# Shaping a nanobody against a DUF2141 protein

The target is a DUF2141 domain-containing protein from Sphingomonadales. The site covers the face of several strands and the loops beside them, mixing polar groups with a hydrophobic patch.

Target sequence: MTITIAGLRNDKGVVQYCAAPRGSAFPDCEGTGVISGSVPISGQSATITLPRLANGEWAIAVFHDRNANGELDTFAGIPREGYGFSRNPGFRPRAPRFDEAVIELAGNANIDIRMRYLF

Starting nanobody (VHH): QVQLQESGGGLVQAGDSLRLSCTTSGSISSIHFVGWFRQAPGEEREFGASIYSDGSTYYADSVKGRFTISRDNAKNTVYLQMNSLKAEDTAVYYCAANLRAFSFSSGTERYWGQGTQVTVSS

The two are predicted to dock like this:
């Protein structure tokens, strides 16, 4: 799976990511089977490459960690940093459900995520 | 929960090297983020270096090229190798960990060690 992140506000810091299988605590990206990490930013874009994901259903969450310090602040469950999800669901004053972000992986997939900044 | 214990601080001269250790109470390979932060007197705590569960590493500009973060999964320990130390590196150095990648519902949950003093004399 290759994920292209677009619409980053600047190139400071890193993009942190989580790939979560069905049955995980998406968008809380801990637990069995989640894949997480970080990637550098080039311009207003970043690329995440996950060559070893099992086939099946996944949801992707990302945030722009502007100083690479690992912090994500939220207000009423809404991120104060730039964020994005697979399938680019519309804004709601809640986190997306797994089914709103789900990607069916069968072999190789190319996913585009657009970053959102509310602050 | 995770407990963090720093060690390896001390008094050194400018130009010297020092290695800090951060030992975790749980398996370090399952911890999303481990980072080193530092706080000089009268300053806010600042980010120094981090290592993520996938092995990716990142550095603040002020330490890039001089400091190296690494880990030993068998010992549940993260290291900070500090080379070419300067007087401005004098600070209390803290290890921090995030167990989860992140939580959109509750934000970042972070655990801190007690800190270890590094003093660099000129």
């Amino acid at each position: 799976m290759t994920i292209t992140i677009a619409g980053l506000r600047n190139d400071k810091g890193v993009v942190q990511y989580c790939a979560a299988p069905r049955g995980s605590a998406f968008p809380d990206c801990e637990g069995t089977g989640v894949i997480s990490g970080s990637v550098p930013i080039s311009g207003q874009s970043a690329t995440i490459t996950l060559p070893r994901l099992a086939n099946g259903e996944w949801a992707i969450a990302v945030f722009h960690d502007r100083n690479a310090n690992g912090e994500l602040d939220t207000f009423a469950g809404i991120p104060r940093e730039g964020y994005g999800f697979s399938r680019n669901p519309g804004f709601r004053p809640r986190a997306p459900r797994f089914d709103e972000a789900v990607i069916e992986l069968a072999g190789n997939a190319n996913i585009d995520i657009r970053m959102r900044y509310l602050f | 929960q995770v407990q963090l214990q720093e060690s390896g601080g001390g008094l050194v001269q400018a130009g010297d090297s020092l290695r800090l250790s951060c030992t975790t109470s749980g398996s370090i390979s399952s911890i999303h983020f481990v980072g080193w932060f530092r706080q000089a007197p009268g300053e806010e705590r600042e980010f120094g270096a981090s290592i993520y569960s996938d092995g990716s590493t990142y550095y603040a500009d002020s330490v890039k090229g001089r400091f190296t973060i690494s880990r030993d999964n068998a010992k549940n320990t993260v290291y900070l190798q500090m080379n070419s130390l300067k007087a401005e590196d004098t600070a209390v150095y803290y290890c921090a960990a995030n167990l989860r990648a992140f939580s959109f519902s509750s934000g970042t949950e972070r655990y801190w060690g007690q800190g270890t003093q590094v003093t660099v004399s000129s």

All structures and outcomes here are computed, so each verdict rests on a modelled interface rather than an experiment. Numbering is sequential along each chain and follows no antibody scheme.

In the starting model, the binder's CDR1 and CDR2 lie against target Q16, Y17 and the S36–S38 strand. Binder F33, F37 and F47 meet the target's A68–G70 loop, while CDR3 reaches target F63, L72, P79, Y83 and F85. Each mutant is made from, and compared with, the best binder so far, called the template.

## 1. D54N

With D54N in CDR2, predicted affinity is much higher, and this mutant becomes the template. Asparagine keeps the aspartate's hydrogen bond to target Y17, and adds packing on target G37 and a bond to the S38 backbone. Binder S56 also gains a bond to target S38, though binder Y52 loses its bond to target Q16. An amide can donate hydrogen bonds where a carboxylate cannot, which probably suits this strand.

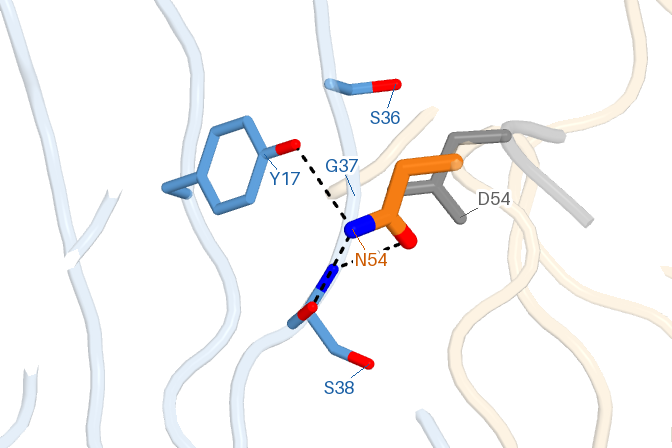
D54N beside target Y17 and S36–S38, with the old side chain gray, the new one orange and target residues blue. In every panel, a dashed line is a polar contact in that particular model; the text counts only contacts that most of the models share.

## 2. S53T, F102P and S103N

Together, S53T, F102P and S103N are predicted to boost binding, and all are carried forward. Proline retains the phenylalanine's packing on target Q16, F63 and L72 but gives up other contacts, including a backbone bond with target C29. Binder N103 still bonds to target D28, while binder T53 loses the serine's bond to target S36. Binder F104 leaves target P27 and gains I78 and R94. Proline may settle CDR3 into a better shape, but no substitution can be credited alone.

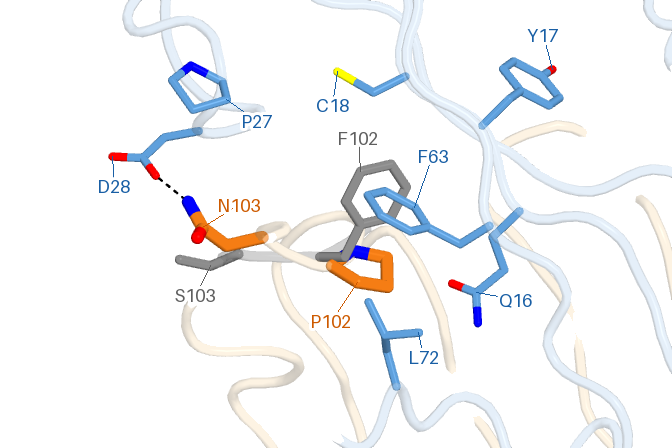
F102P and S103N with target Q16, D28, F63 and L72.

## 3. H32E

H32E in CDR1 is expected to give a far weaker binder, so the template stands. Histidine hydrogen-bonds to target Q16 and S36, whereas glutamate bonds to S38 instead. Binder N54 also loses its hold on target Y17 and G37. The new bonds apparently cannot make up for disturbing the way both loops sit on the strands.

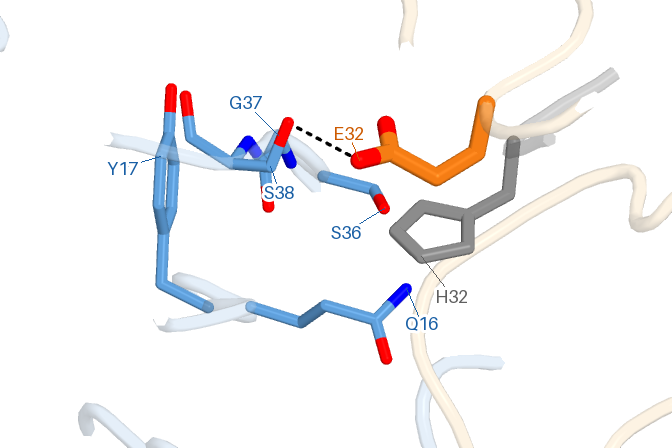
H32E near target Q16, Y17 and S36–S38.

## 4. Y52E, T53H and Y58I

Predicted binding is sharply reduced by Y52E, T53H and Y58I, and the set is dropped. In the template, binder Y52 covers target Q16, G37 and S38, binder Y58 rests on target V14, and binder T53 only grazes the surface. The mutant cannot be placed reliably on the target. Trading the ring at 52 for a charge is a plausible cause, though it is not isolated here.

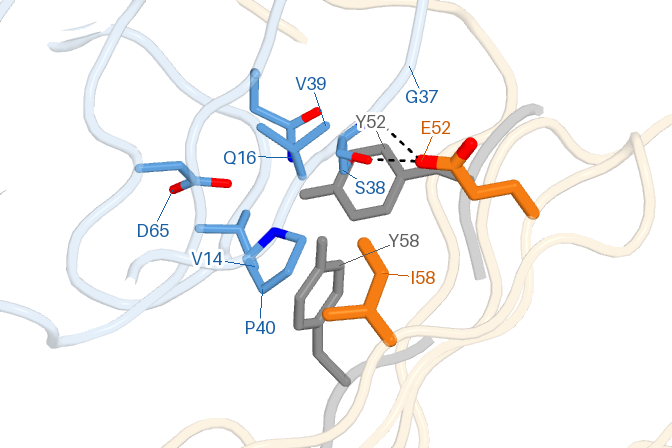
Y52E and Y58I with target V14, Q16, G37 and S38.

## 5. T53S, F104A and S105K

The mutant carrying T53S, F104A and S105K has much lower predicted affinity and is not kept. Binder F104 nestles among target F63, I78, P79, Y83, F85, R94 and A95, of which alanine reaches only P79. Lysine at 105 loses the backbone bond to target T74, while serine at 53 recovers bonding to target S36. The emptied hydrophobic pocket is likely the main cost, although the other changes may contribute.

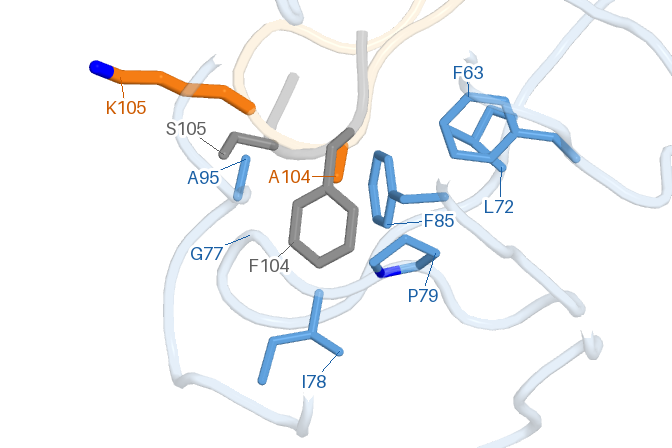
F104A and S105K among target F63, I78, P79, F85 and A95.

## 6. H32L

H32L is predicted to diminish binding, and histidine stays. Leucine still touches target G37, but its side chain cannot hydrogen-bond to Q16 or S36. As with glutamate, binder N54 loses its contacts with target Y17 and G37. Since an acidic and a nonpolar replacement share these losses, histidine's particular shape and bonding seem to matter.

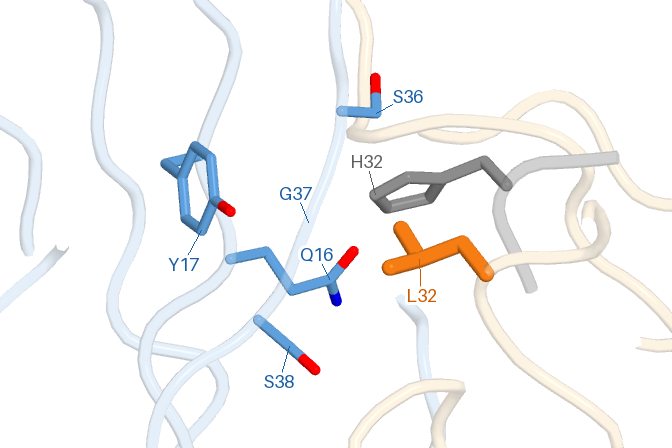
H32L beside target Q16, S36 and G37.

## 7. S56N, N98S and G107L

Combining S56N, N98S and G107L lowers predicted affinity greatly, leaving the template as it is. Binder position 56 keeps its bond to the target S38 backbone. The shorter serine at 98 loses the bond to the target G70 backbone, and leucine at 107 finds no stable partner. Binder T108 also comes away from target E71 and L72. Either the missing bond at 98 or the loss of a flexible glycine could unseat CDR3.

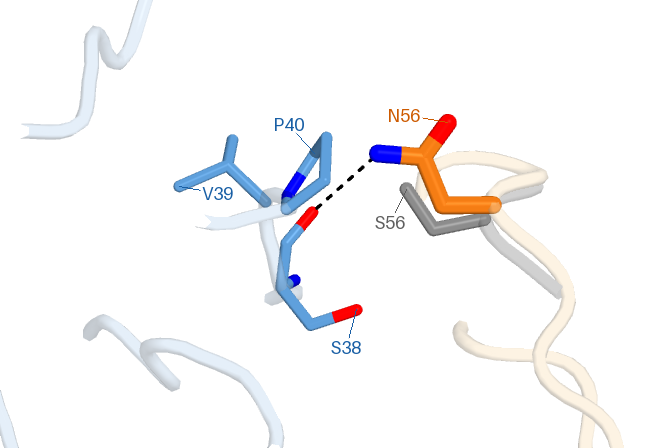
S56N next to target S38, V39 and P40.

## 8. F33Y, F104L and S106E

A much weaker binder is expected from F33Y, F104L and S106E, and none is retained. In the template, binder F33 lies against target N69 and G70, binder F104 fills the pocket, and binder S106 just brushes target T74. The mutant yields no trustworthy complex, so its contacts cannot tell us which change is responsible.

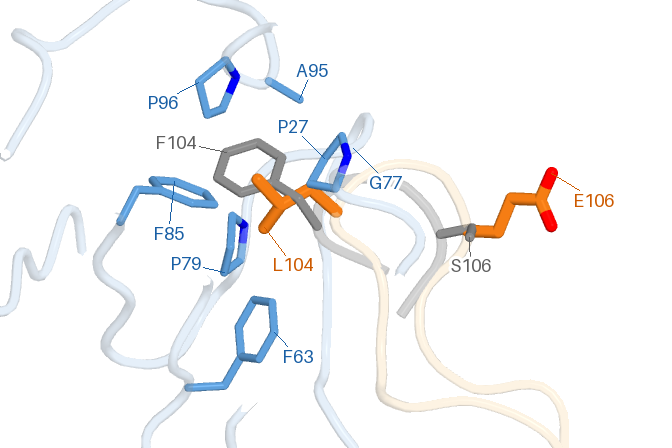
F104L and S106E with target F63, P79, F85 and A95.

## 9. N98E, F104L and S105L

N98E, F104L and S105L are predicted to diminish binding severely and are set aside. The original residues all anchor CDR3: N98 to target G70, F104 in the pocket, and S105 through its backbone to target T74. Altering these supports together may be more than the loop tolerates, but the mutant's position is too uncertain to show what survives.

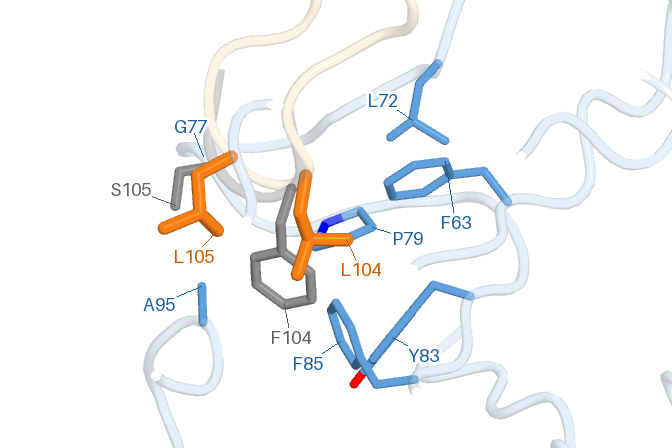
F104L and S105L near target F63, L72, P79, Y83 and F85.

## 10. F104L

With F104L alone, predicted binding is reduced, so the template keeps phenylalanine. Leucine contacts target F63, P79, F85 and A95 but misses I78, Y83 and R94, and binder P102 loses touch with target F63. A smaller aliphatic group seems to fill the pocket less well than a flat ring. The drop is milder than in mutants 8 and 9, suggesting that their other substitutions add to the harm.

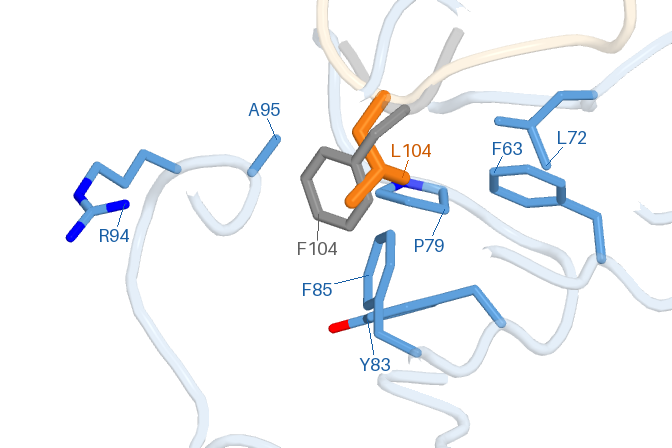
F104L among target F63, P79, Y83, F85, R94 and A95.

## 11. Y52R

Predicted affinity is far lower with Y52R, which is discarded. Tyrosine lies across target Q16, G37 and S38, while the arginine mutant has no dependable binding geometry. Taken with the mutant containing Y52E, this suggests that a flexible, charged side chain of either sign is a poor substitute for the ring.

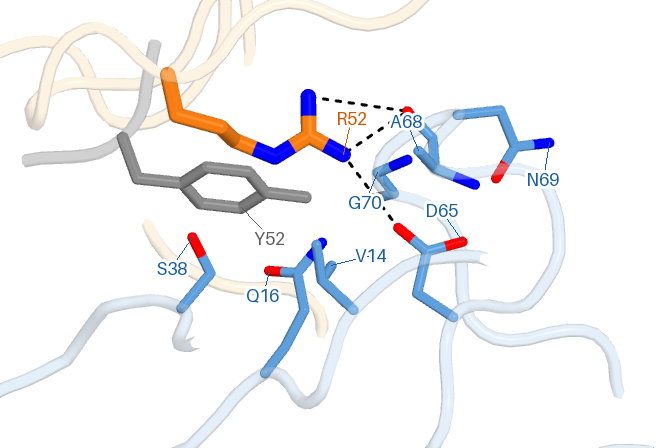
Y52R with target V14, Q16, S38 and D65.

## 12. F33W, Y52F and F104H

F33W, Y52F and F104H greatly reduce predicted binding and are not adopted. Binder W33 and F52 touch the same target residues as their predecessors. Histidine at 104 keeps target P79, Y83, F85 and A95 but loses F63, I78 and R94. A smaller, more polar ring in the pocket is the visible suspect, though unchanged contacts do not prove the other substitutions harmless.

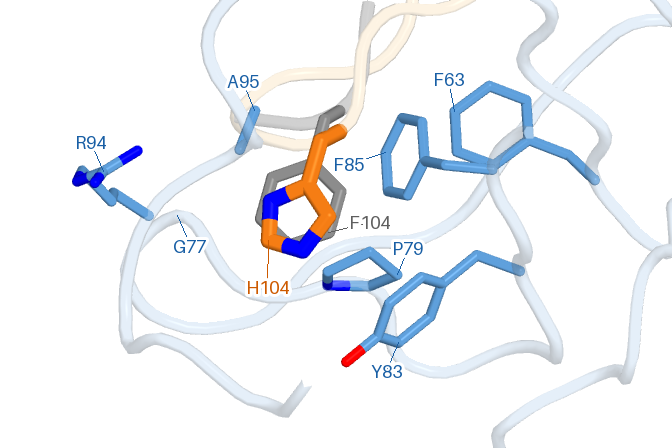
F104H with target F63, P79, Y83, F85, R94 and A95.

## 13. N54S

The N54S mutant is expected to be a weaker binder, so asparagine remains. Serine merely skims target S38, giving up the bonds to target Y17 and the S38 backbone and the packing on G37. Binder H32 also loses its bond to target S36. Alongside the first mutant, this suggests that position 54 benefits from both the reach and the donor group of a neutral amide.

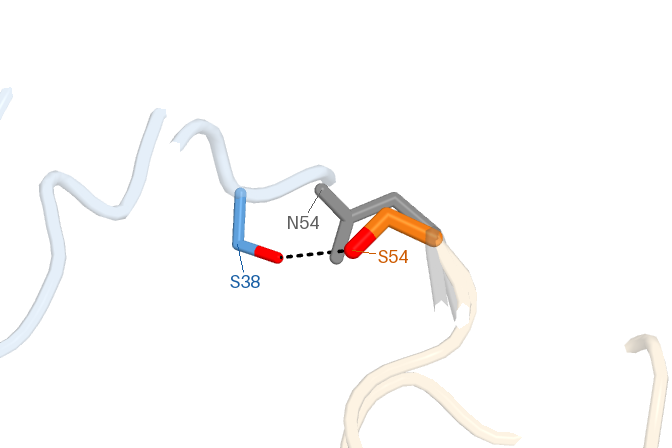
N54S beside target S38, with the old binder laid onto the new pose.

## 14. F104W

F104W lowers predicted affinity and is not carried forward. Tryptophan adds a hydrogen bond to the target G77 backbone and keeps much of the pocket, but it loses target F63 and I78. Binder P102 also parts from target F63. With both leucine and tryptophan falling short, fit appears to count for more than bulk.

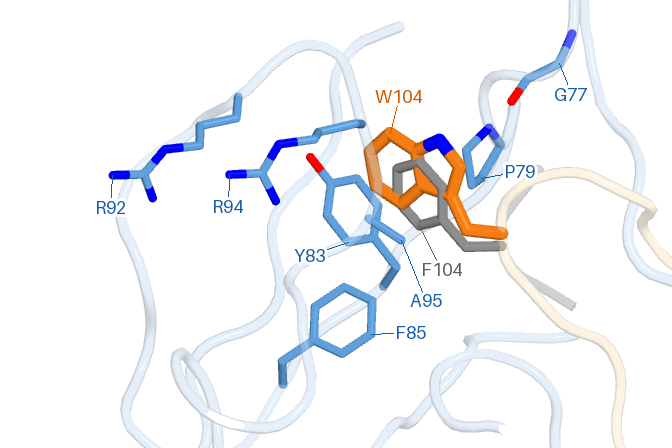
F104W near target G77, P79, Y83, F85, R94 and A95.

## 15. F33Y

On its own, F33Y is predicted to diminish binding drastically, and the template is unchanged. Phenylalanine sits against target N69 and G70, yet with one added hydroxyl the complex can no longer be modelled convincingly. There may be no room or bonding partner for that group, although no contacts are available to confirm it. This substitution could be enough to explain mutant 8.

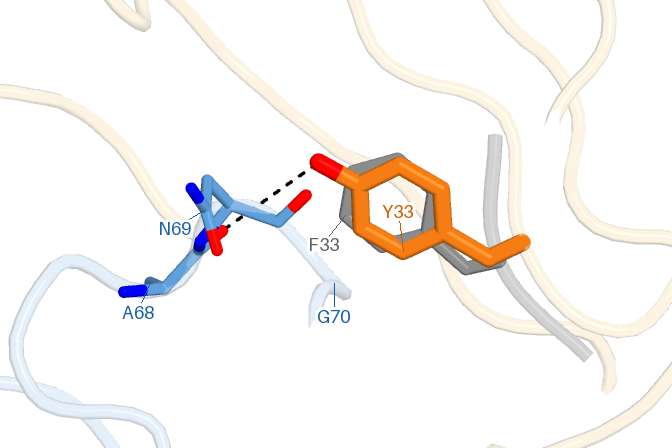
F33Y beside target A68, N69 and G70.

## 16. P102S, F104M and G107S

P102S, F104M and G107S give much lower predicted affinity, and the set is rejected. In the template, binder P102 rests on target Q16, F63 and L72 beside the pocket, while binder G107 lightly touches target L72 and T74. No reliable arrangement emerges for the mutant. Replacing the proline and phenylalanine rings may loosen CDR3, but the effects cannot be separated.

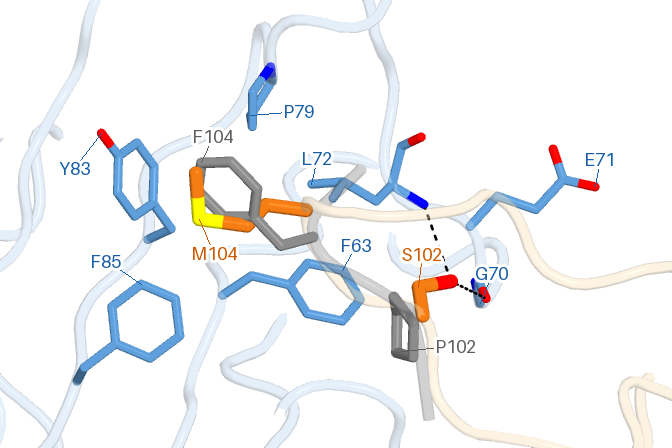
F104M and P102S with target F63, L72, P79, Y83 and F85.

## 17. Y58N

Predicted binding is improved by Y58N, and this mutant becomes the template. Tyrosine leans on target V14, whereas asparagine only grazes V14, S38 and A68. Binder S56 shifts its hydrogen bond from the backbone of target S38 to its side chain. These small changes do not clearly explain the gain.

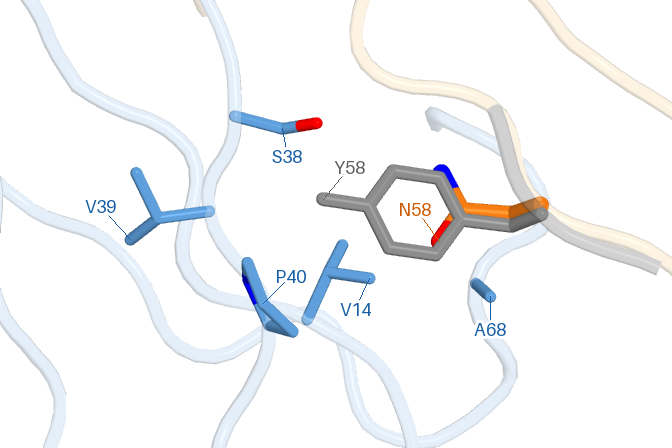
Y58N near target V14, S38 and A68.

## The resulting design

Mutant 17 is the best overall, with much higher predicted affinity than the starting nanobody and a confidently modelled interface. It carries S53T, D54N, Y58N, F102P and S103N.

Final sequence: QVQLQESGGGLVQAGDSLRLSCTTSGSISSIHFVGWFRQAPGEEREFGASIYTNGSTNYADSVKGRFTISRDNAKNTVYLQMNSLKAEDTAVYYCAANLRAPNFSSGTERYWGQGTQVTVSS

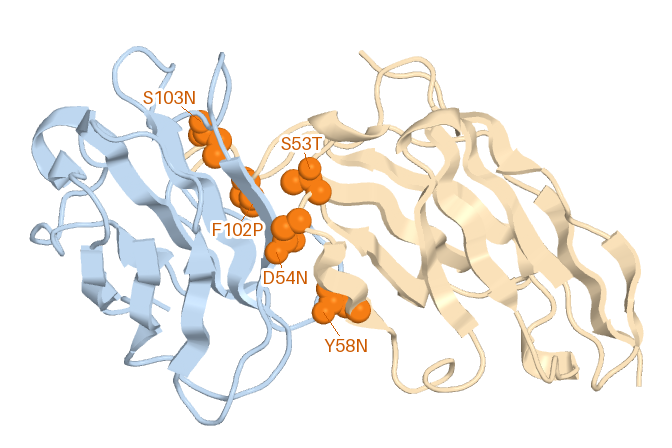
The whole final complex, with the target pale blue, the binder pale orange and side chains that differ from the start as orange spheres.

## What this target wants from a binder

Along the target's Q16, Y17 and S36–S38, the predictions favor well-placed hydrogen bonds from histidine at binder position 32 and asparagine at 54, with tyrosine packing at 52. Every acidic residue or arginine tried at these positions fares worse, as do leucine at 32 and serine at 54. Binder position 58 does better with asparagine than with tyrosine.

At the pocket around target P79, Y83 and F85, the models prefer phenylalanine at binder position 104 to both smaller and larger side chains. Binder P102 and N103 are favored only as a package with T53.

Against target N69 and G70, the predictions favor phenylalanine at binder position 33 and strongly disfavor tyrosine. Binder N98 bonds to the same loop, and binder R100 and R110 form modelled salt bridges with target E30 and E71, although none of these is tested alone. An extra hydrogen bond is not predicted to pay when it displaces existing contacts, as H32E and F104W illustrate.